Student: An isoleucine sits on a strand of our target, a PDZ domain-containing protein from Pseudomonadota, with several nanobody side chains gathered around it.

The target sequence is: MQQRLGIGFEFSKKTTGAHVLQVEQQSIAESAGLQAGVVILEMAGSTLKESNDVIDAVKRQAPGTWLPLKVMREGMITEIIAKFPPLAK

The starting nanobody is: QVQLVESGGGLVQAGGSLRLSCAASGADITRYPITWFRQAPGKEREFVAAVLEIPPLETYLPSVKGRFTISRDNAKNTVYLQMSSLKPEDTAVYYCGGQDYNKVTRSGRIQYWGQGTQVTVSS

In silico complex, binder last:
């Protein structure tokens, strides 16, 4: 079973956090309200320092669970919830 | 109680420079992301620049990138906005705002505002 958030992202040497470059149509990220230009600072309360932190956080999400994200957009920090769908029978 | 006080505004000719200060009390700025906003007459308040120590983050409004620099001095509990190559369109009241990084909610908003400092750039 492979879970995907549906973002293209990068990390910078000068700042931490996942800088969202694009959001896939009909993805979990799109449904959660992520947009290009947002910086994801934390997933499930853990600071994102490198790409594997994103990959690992997504891999730990069980179907039907919610992944809280702390993000920055235009100088404001807010919480966004990525809702992973339950398994189809 | 958290208080934010801006200073350093004034009248300056186009092409000039100013340095704004946002002095914080009642909160450690390493725990409160501090963001500069500005509001020109008849316009909505807009984001200018933000800085955060942990995780390290520094972002700018595209129209000021390369001209403005945000920085912090943790010993003085103060955030600065160095403005260079100023243009008449930079004229506005400049505000600093703070959020408690550990109390962010889904509605997310600036929890504390300074009173603002006027910046006027003449031709």
């Amino acid at each position: 079973m492979q879970q995907r958030l549906g973002i293209g992202f990068e990390f910078s040497k000068k700042t931490t956090g996942a800088h969202v470059l694009q959001v896939e149509q009909q993805s979990i990220a799109e449904s959660a309200g992520l947009q290009a230009g947002v910086v994801i600072l934390e997933m499930a309360g853990s600071t994102l320092k490198e790409s594997n932190d994103v990959i690992d956080a997504v891999k730990r999400q069980a179907p039907g669970t919610w992944l809280p994200l702390k993000v920055m957009r235009e100088g404001m920090i807010t919480e966004i919830i990525a809702k992973f769908p339950p398994l189809a029978k | 109680q958290v208080q934010l006080v801006e200073s350093g505004g004034g009248l300056v000719q186009a092409g000039g420079s100013l340095r704004l200060s946002c002095a914080a009390s009642g909160a450690d700025i390493t725990r409160y992301p501090i963001t500069w906003f500005r509001q020109a007459p008849g316009k909505e308040r807009e984001f200018v620049a933000a800085v955060l120590e942990i995780p390290p983050l520094e972002t700018y409004l595209p129209s000021v990138k390369g001209r403005f620099t945000i920085s912090r001095d943790n010993a003085k509990n103060t955030v600065y906005l160095q403005m260079s190559s100023l243009k008449p369109e930079d004229t506005a009241v400049y505000y600093c705002g703070g959020q408690d990084y550990n109390k962010v909610t889904r509605s997310g908003r600036i929890q504390y505002w300074g009173q603002g400092t006027q910046v006027t750039v003449s031709s």

How do they meet?

Tutor: All structures and binding outcomes here come from a prediction model, with nothing measured. Numbering runs sequentially along each chain, not by an antibody scheme. That isoleucine is target I77, touched by the binder's P33 in CDR1 and Q99, Y101 and V104 in CDR3. Framework residues F37 and F47 cover target E74 to M76, while CDR2 reaches target T16, V39, T47 and M72.

Student: Trial 1 changes the binder's T to I at position 30 and E to I at position 58. T30 has no lasting contact, and E58 grazes target T15. What happens?

Tutor: Predicted affinity rises, making this the current lead. Neither isoleucine adds a contact, though binder Q99 now touches target M76. The contacts leave the gain largely unexplained.

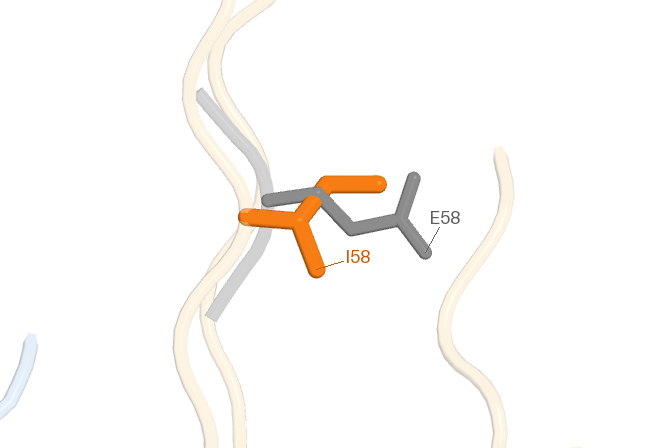
E to I at position 58, old side chain gray and new orange; target residues, blue in close-ups, are too distant to appear. These views use one predicted model apiece and draw its polar contacts as dashes; the discussion ignores those that don't recur across predictions.

Student: Trial 2 changes Q to D at position 99. Q99 lies against target M76 and I77 and hydrogen-bonds to the latter's backbone.

Tutor: The design is far less likely to bind, by the model, so Q99 stays. No reliable pose emerges. Aspartate is shorter, charged and lacks glutamine's donor group, so it probably suits this hydrophobic stretch of strand poorly.

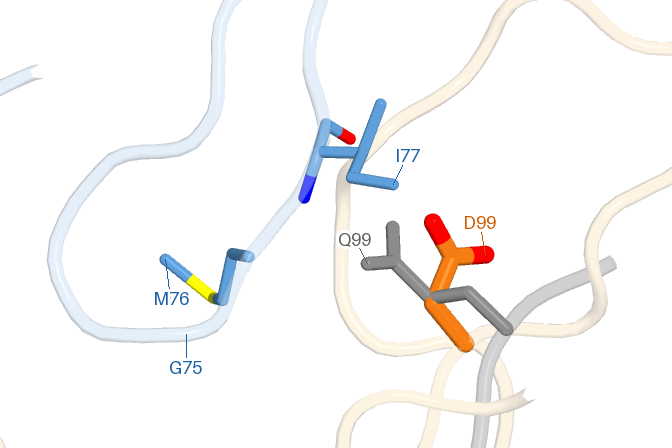
Q to D at position 99, beside target G75, M76 and I77.

Student: Trial 3 changes P to L at position 33, I to V at 54 and Q to D at 111. Only P33 has a steady contact, with target I77.

Tutor: All three are carried forward, as predicted affinity rises. L33 spans target M72 and I77, binder L57 gains target L41, and binder T59 gains target M72, though CDR3 loses some contacts. Leucine plausibly fills a hydrophobic gap, but this trial cannot separate the changes.

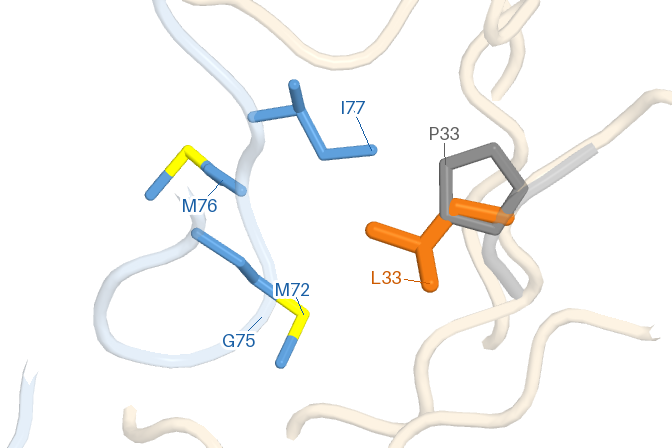
P to L at position 33, with target M72 and I77.

Student: Trial 4 changes V to T at position 54 and N to D at 102. Neither old residue consistently touches the target.

Tutor: Predicted affinity holds about level, and the current lead stands. D102 only brushes target K70, perhaps too lightly for the opposite charges to matter.

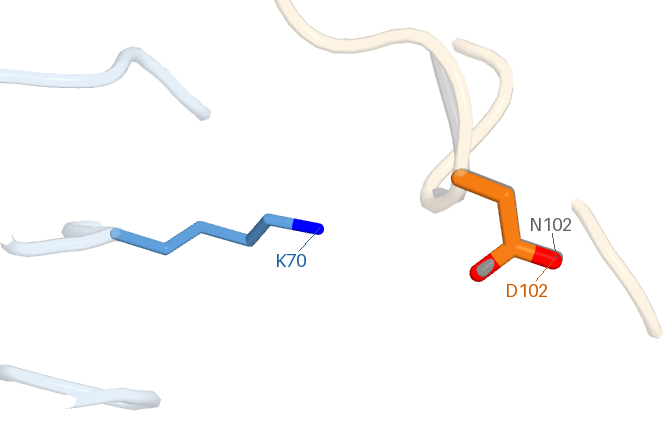
N to D at position 102, near target K70.

Student: Trial 5 changes V to L at position 104 and I to V at 110. V104 rests on target K70, I77 and T78, and I110 on target M76.

Tutor: Predicted affinity falls, so neither is kept. L104 retains only target K70, while V110 still reaches target M76. Leucine may fit the strand less snugly, despite new hydrogen bonds to target T78 from its neighbours, although the smaller V110 could also contribute.

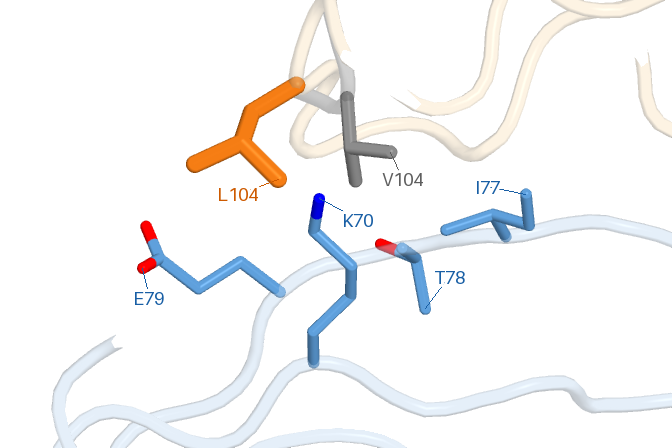
V to L at position 104, with target K70, I77 and T78.

Student: Trial 6 changes L to P at position 57, S to D at 107 and I to L at 110. L57 touches target L41 and M72, S107 grazes target T78, and I110 meets target M76.

Tutor: By the model, this one is less likely to bind. Those contacts persist, but binder P56 loses its backbone hydrogen bonds with target T16. A third consecutive proline may constrain CDR2 awkwardly, though that change is not isolated.

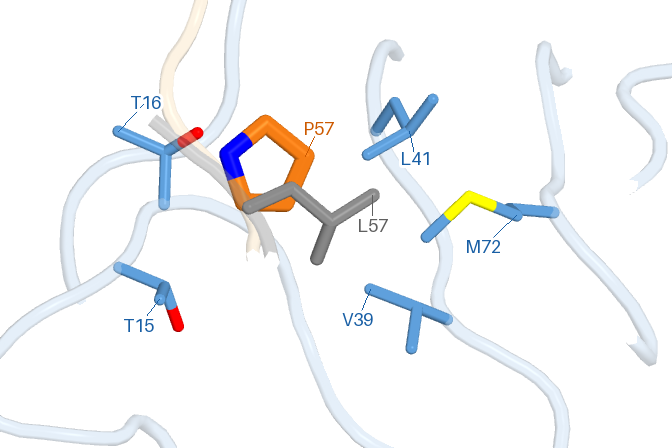
L to P at position 57, with target T16, L41 and M72.

Student: Trial 7 changes L to W at position 33 and T to S at 35. L33 covers target M72 and I77, while T35 hydrogen-bonds to the backbone of target G75.

Tutor: The pair lowers predicted affinity. W33 keeps both contacts and bonds to target G75, which S35 now hardly reaches. CDR2 loses a backbone bond to target T16, so the bulky ring may be nudging that loop, or threonine's hold may be missed.

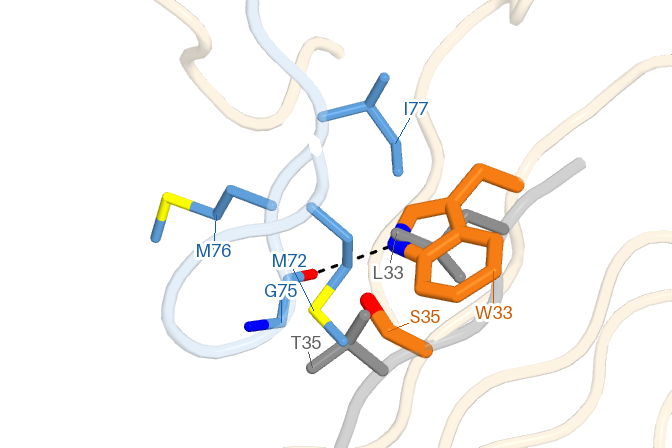
L to W at position 33 and T to S at 35, with target M72, G75 and I77.

Student: Trial 8 changes L to Y at position 33 and I to M at 110, replacing the side chains on target M72 and I77, and on target M76, respectively.

Tutor: Predicted affinity falls. Y33 gains a hydrogen bond to target G75 but gives up M72, and binder V104 leaves target K70. M110 still touches target M76. The polar bond may not repay the lost packing.

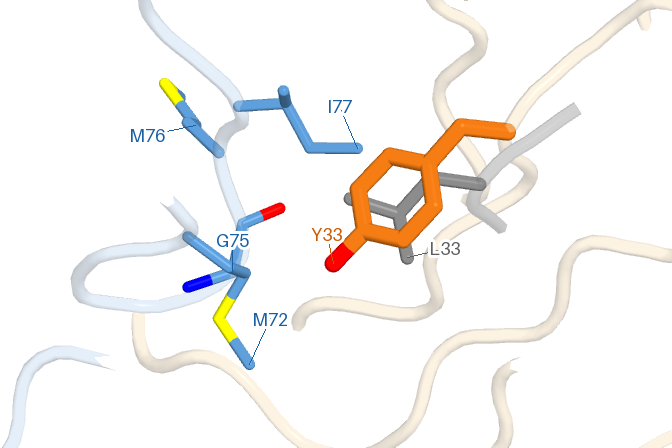
L to Y at position 33, near target M72, G75 and I77.

Student: Trial 9 changes L to P at position 33 and L to V at 57. Both leucines touch target M72; the first also meets target I77, the second target L41.

Tutor: Predicted affinity falls steeply. V57 keeps both partners, but binder positions 33 and 59 lose target M72, and V104 loses target K70. Uncovering that methionine is a possible cause.

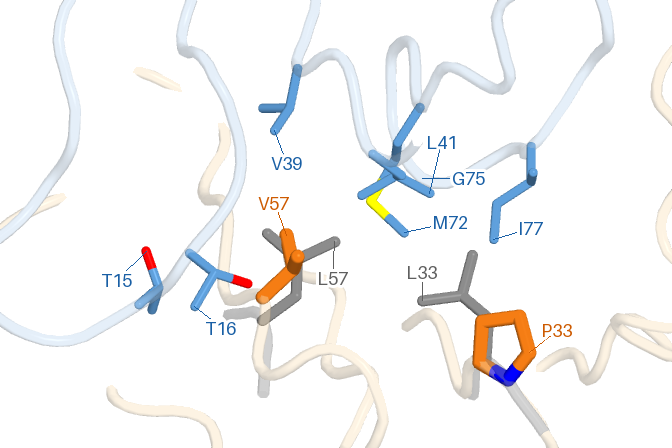
L to V at position 57 and L to P at 33, with target L41, M72 and I77.

Student: Trial 10 changes P to E at position 56 and R to S at 106. P56 shares backbone hydrogen bonds with target T16, and R106 lies across target E79 and I81.

Tutor: It is about as likely to bind, by the model, and is not kept. E56 preserves the bonds, presumably because they use its main chain. S106 only skims target T78 and E79, suggesting that arginine's packing is dispensable.

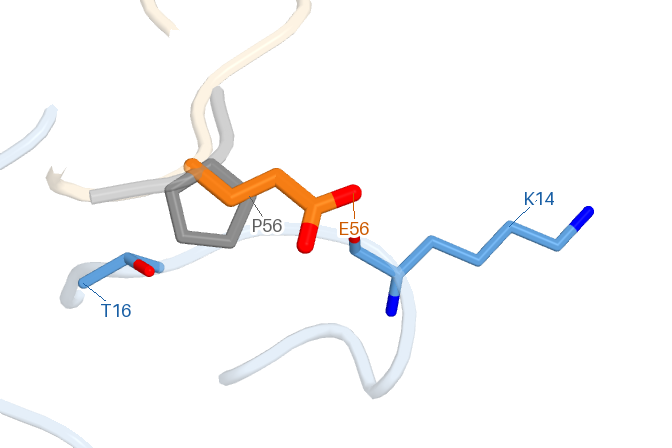
P to E at position 56, beside target K14 and T16.

Student: Trial 11 changes L to V at position 57 alone, where leucine touches target L41 and M72.

Tutor: Predicted affinity rises, and this becomes the current lead. V57 keeps only target M72, so added contact is no explanation; perhaps the compact side chain suits the loop. This points to P33, at least alongside V57, as the problem in trial 9.

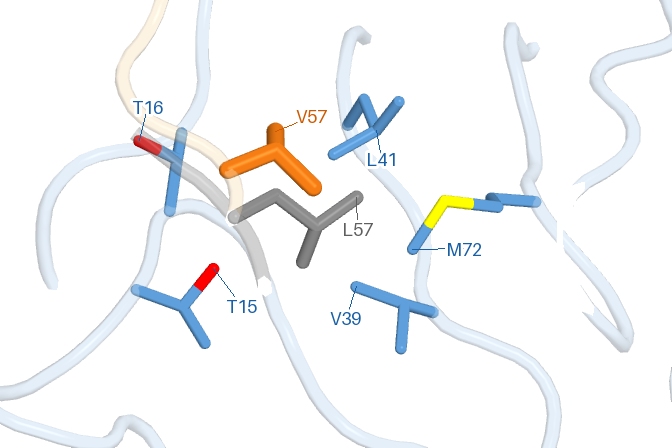
L to V at position 57, with target L41 and M72.

Student: Trial 12 changes L to D at position 33 and T to D at 59. In the current lead, these touch target I77 and M72, respectively.

Tutor: Binding becomes far less likely, by the model, which finds no dependable pose. Burying carboxylates against hydrophobic side chains probably costs too much lost hydration.

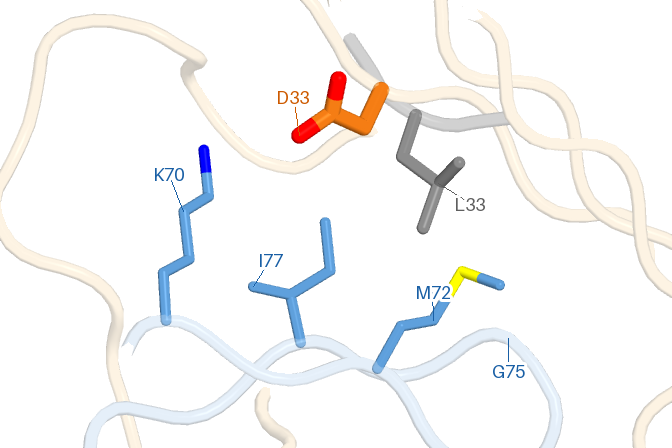
L to D at position 33, near target M72 and I77.

Student: Trial 13 changes L to Y at position 33 and P to L at 55. L33 contacts target I77, and P55 target T16 and T47.

Tutor: There is a large fall in predicted affinity. Y33 spreads over target M72 and G75 to I77, and L55 adds target L41 and a bond to T16. However, binder F37 loses target M76, and I58 its bond to target T15. Larger side chains may gain contacts by unseating their neighbours.

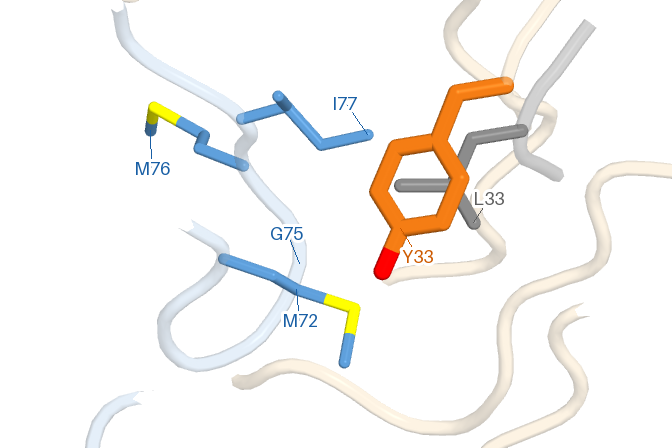
L to Y at position 33, with target M72, G75, M76 and I77.

Student: Trial 14 changes P to S at position 55, Q to M at 99 and Y to E at 101. P55 touches target T16 and T47, and Q99 bonds to target I77. Y101 rests on that isoleucine too, and bonds to target E42 and K70.

Tutor: Predicted affinity drops sharply, with no trustworthy pose. Methionine cannot replace glutamine's hydrogen bond, and E101 would bring negative charge toward target E42. Either could hurt, as could losing the proline.

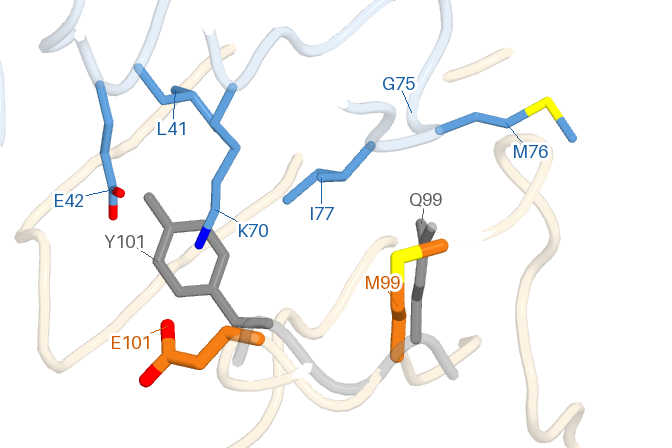
Y to E at position 101 and Q to M at 99, with target E42, K70 and I77.

Student: Trial 15 changes E to D at position 53 and N to D at 102. Neither has a stable target contact.

Tutor: This design is more likely to bind, by the model, and becomes the current lead. Neither aspartate settles against the target, but binder L33 regains target M72. The effect may be indirect, and D102 brings no clear gain alongside T54 in trial 4.

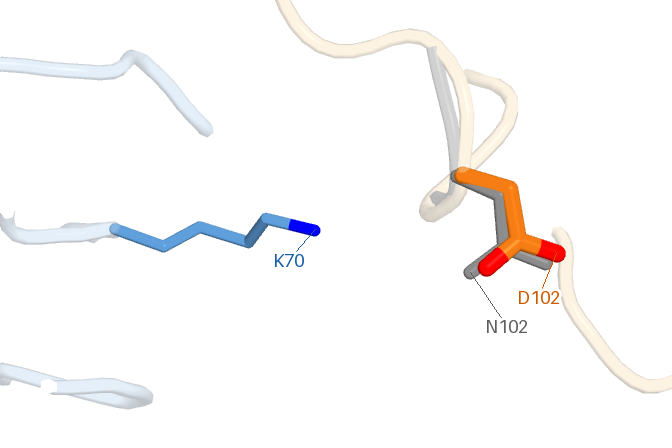
N to D at position 102, with target K70.

Student: Trial 16 changes P to V at position 56 and V to R at 57. P56 bonds to target T16, and V57 touches target M72.

Tutor: Predicted affinity falls a long way. The binder shifts, losing its bonds to target T15 and T16 and some packing against M72 and M76. R57 ends up near target R4, a like charge. Arginine probably suits the hydrophobic patch badly, though V56 may share the blame.

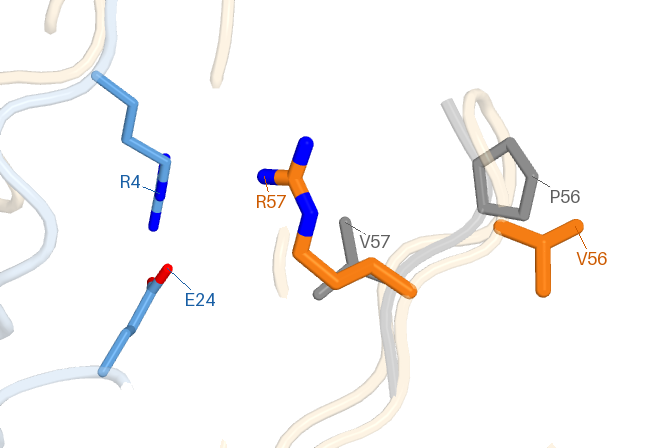
V to R at position 57 and P to V at 56, near target R4 and E24, with the old binder overlaid on the new pose.

Student: Trial 17 changes P to Q at position 55, where proline leans on target T16.

Tutor: The model makes it less likely to bind. Q55 hydrogen-bonds to target T16 and T47, but such bonds compete with water and may be worth less than proline's rigidity.

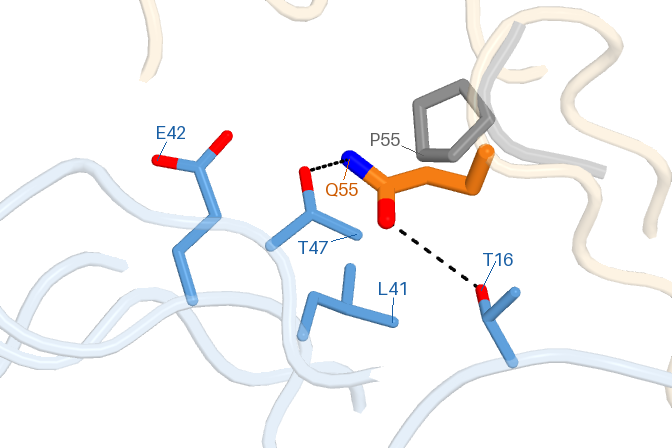
P to Q at position 55, with target T16 and T47.

Student: Trial 18 changes D to S at position 28 and D to E at 53, both without persistent target contacts.

Tutor: Predicted affinity is essentially unchanged, so the current lead stays. Neither new residue engages the target. Reverting position 53 without clear cost cautions against crediting D53 alone for trial 15.

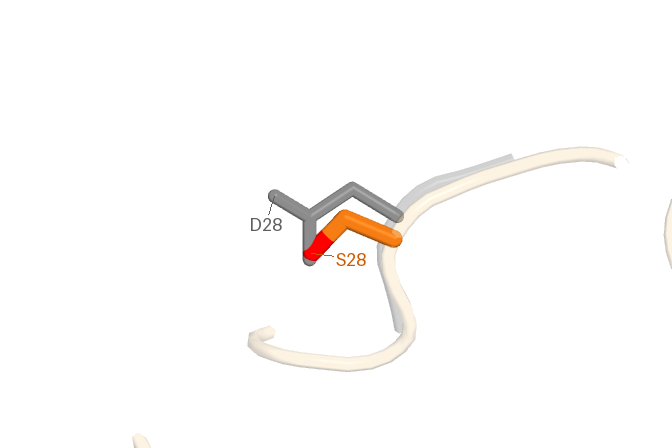
D to S at position 28, with no target residue near enough to draw.

Student: Trial 19 changes V to I at position 104 and T to A at 105. V104 touches target K70, I77 and T78, and T105 pairs backbones with target E79.

Tutor: Predicted affinity barely moves, and neither is kept. I104 retains all three contacts, perhaps because isoleucine, unlike leucine, shares valine's beta branching. A105 only grazes target E79, and binder R106 no longer packs there.

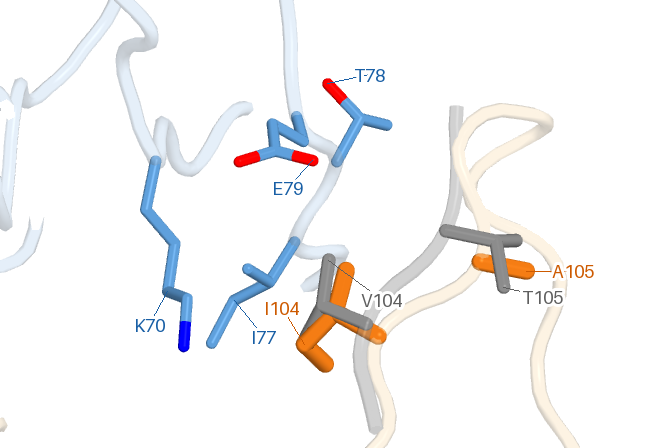
V to I at position 104 and T to A at 105, with target K70, I77, T78 and E79.

Student: Which design is best overall?

Tutor: The one from trial 15, whose predicted affinity is far above the start's. It carries I30, L33, D53, V54, V57, I58, D102 and D111.

Its sequence is: QVQLVESGGGLVQAGGSLRLSCAASGADIIRYLITWFRQAPGKEREFVAAVLDVPPVITYLPSVKGRFTISRDNAKNTVYLQMSSLKPEDTAVYYCGGQDYDKVTRSGRIDYWGQGTQVTVSS

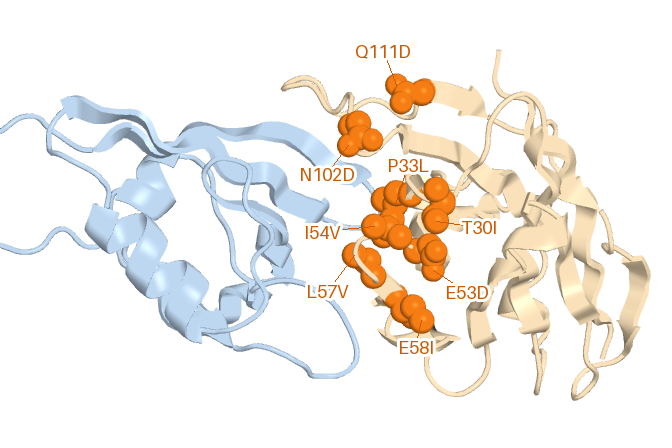
The final complex, target pale blue and binder pale orange, with side chains that differ from the start as orange spheres.

Student: What does this target want from a binder?

Tutor: The predictions favor moderately sized hydrophobic side chains over target M72 and I77: leucine at binder position 33, valine at 57 and a beta-branched residue at 104. Around them, they favor keeping T35 and Q99 bonded to the target backbone, Y101 bonded to target E42, and I110 on target M76, although of these only Q99 is changed alone. In CDR2, they favor P55 and intact backbone bonds to target T15 and T16. Binder F37 and F47 supply aromatic packing but are never varied.

The predictions disfavor designs with charge at binder positions 33, 57, 59, 99 or 101, or large aromatics at 33, though most of that evidence comes from combined changes. Extra hydrogen bonds or contacts do not reliably raise predicted affinity, especially when existing ones are lost.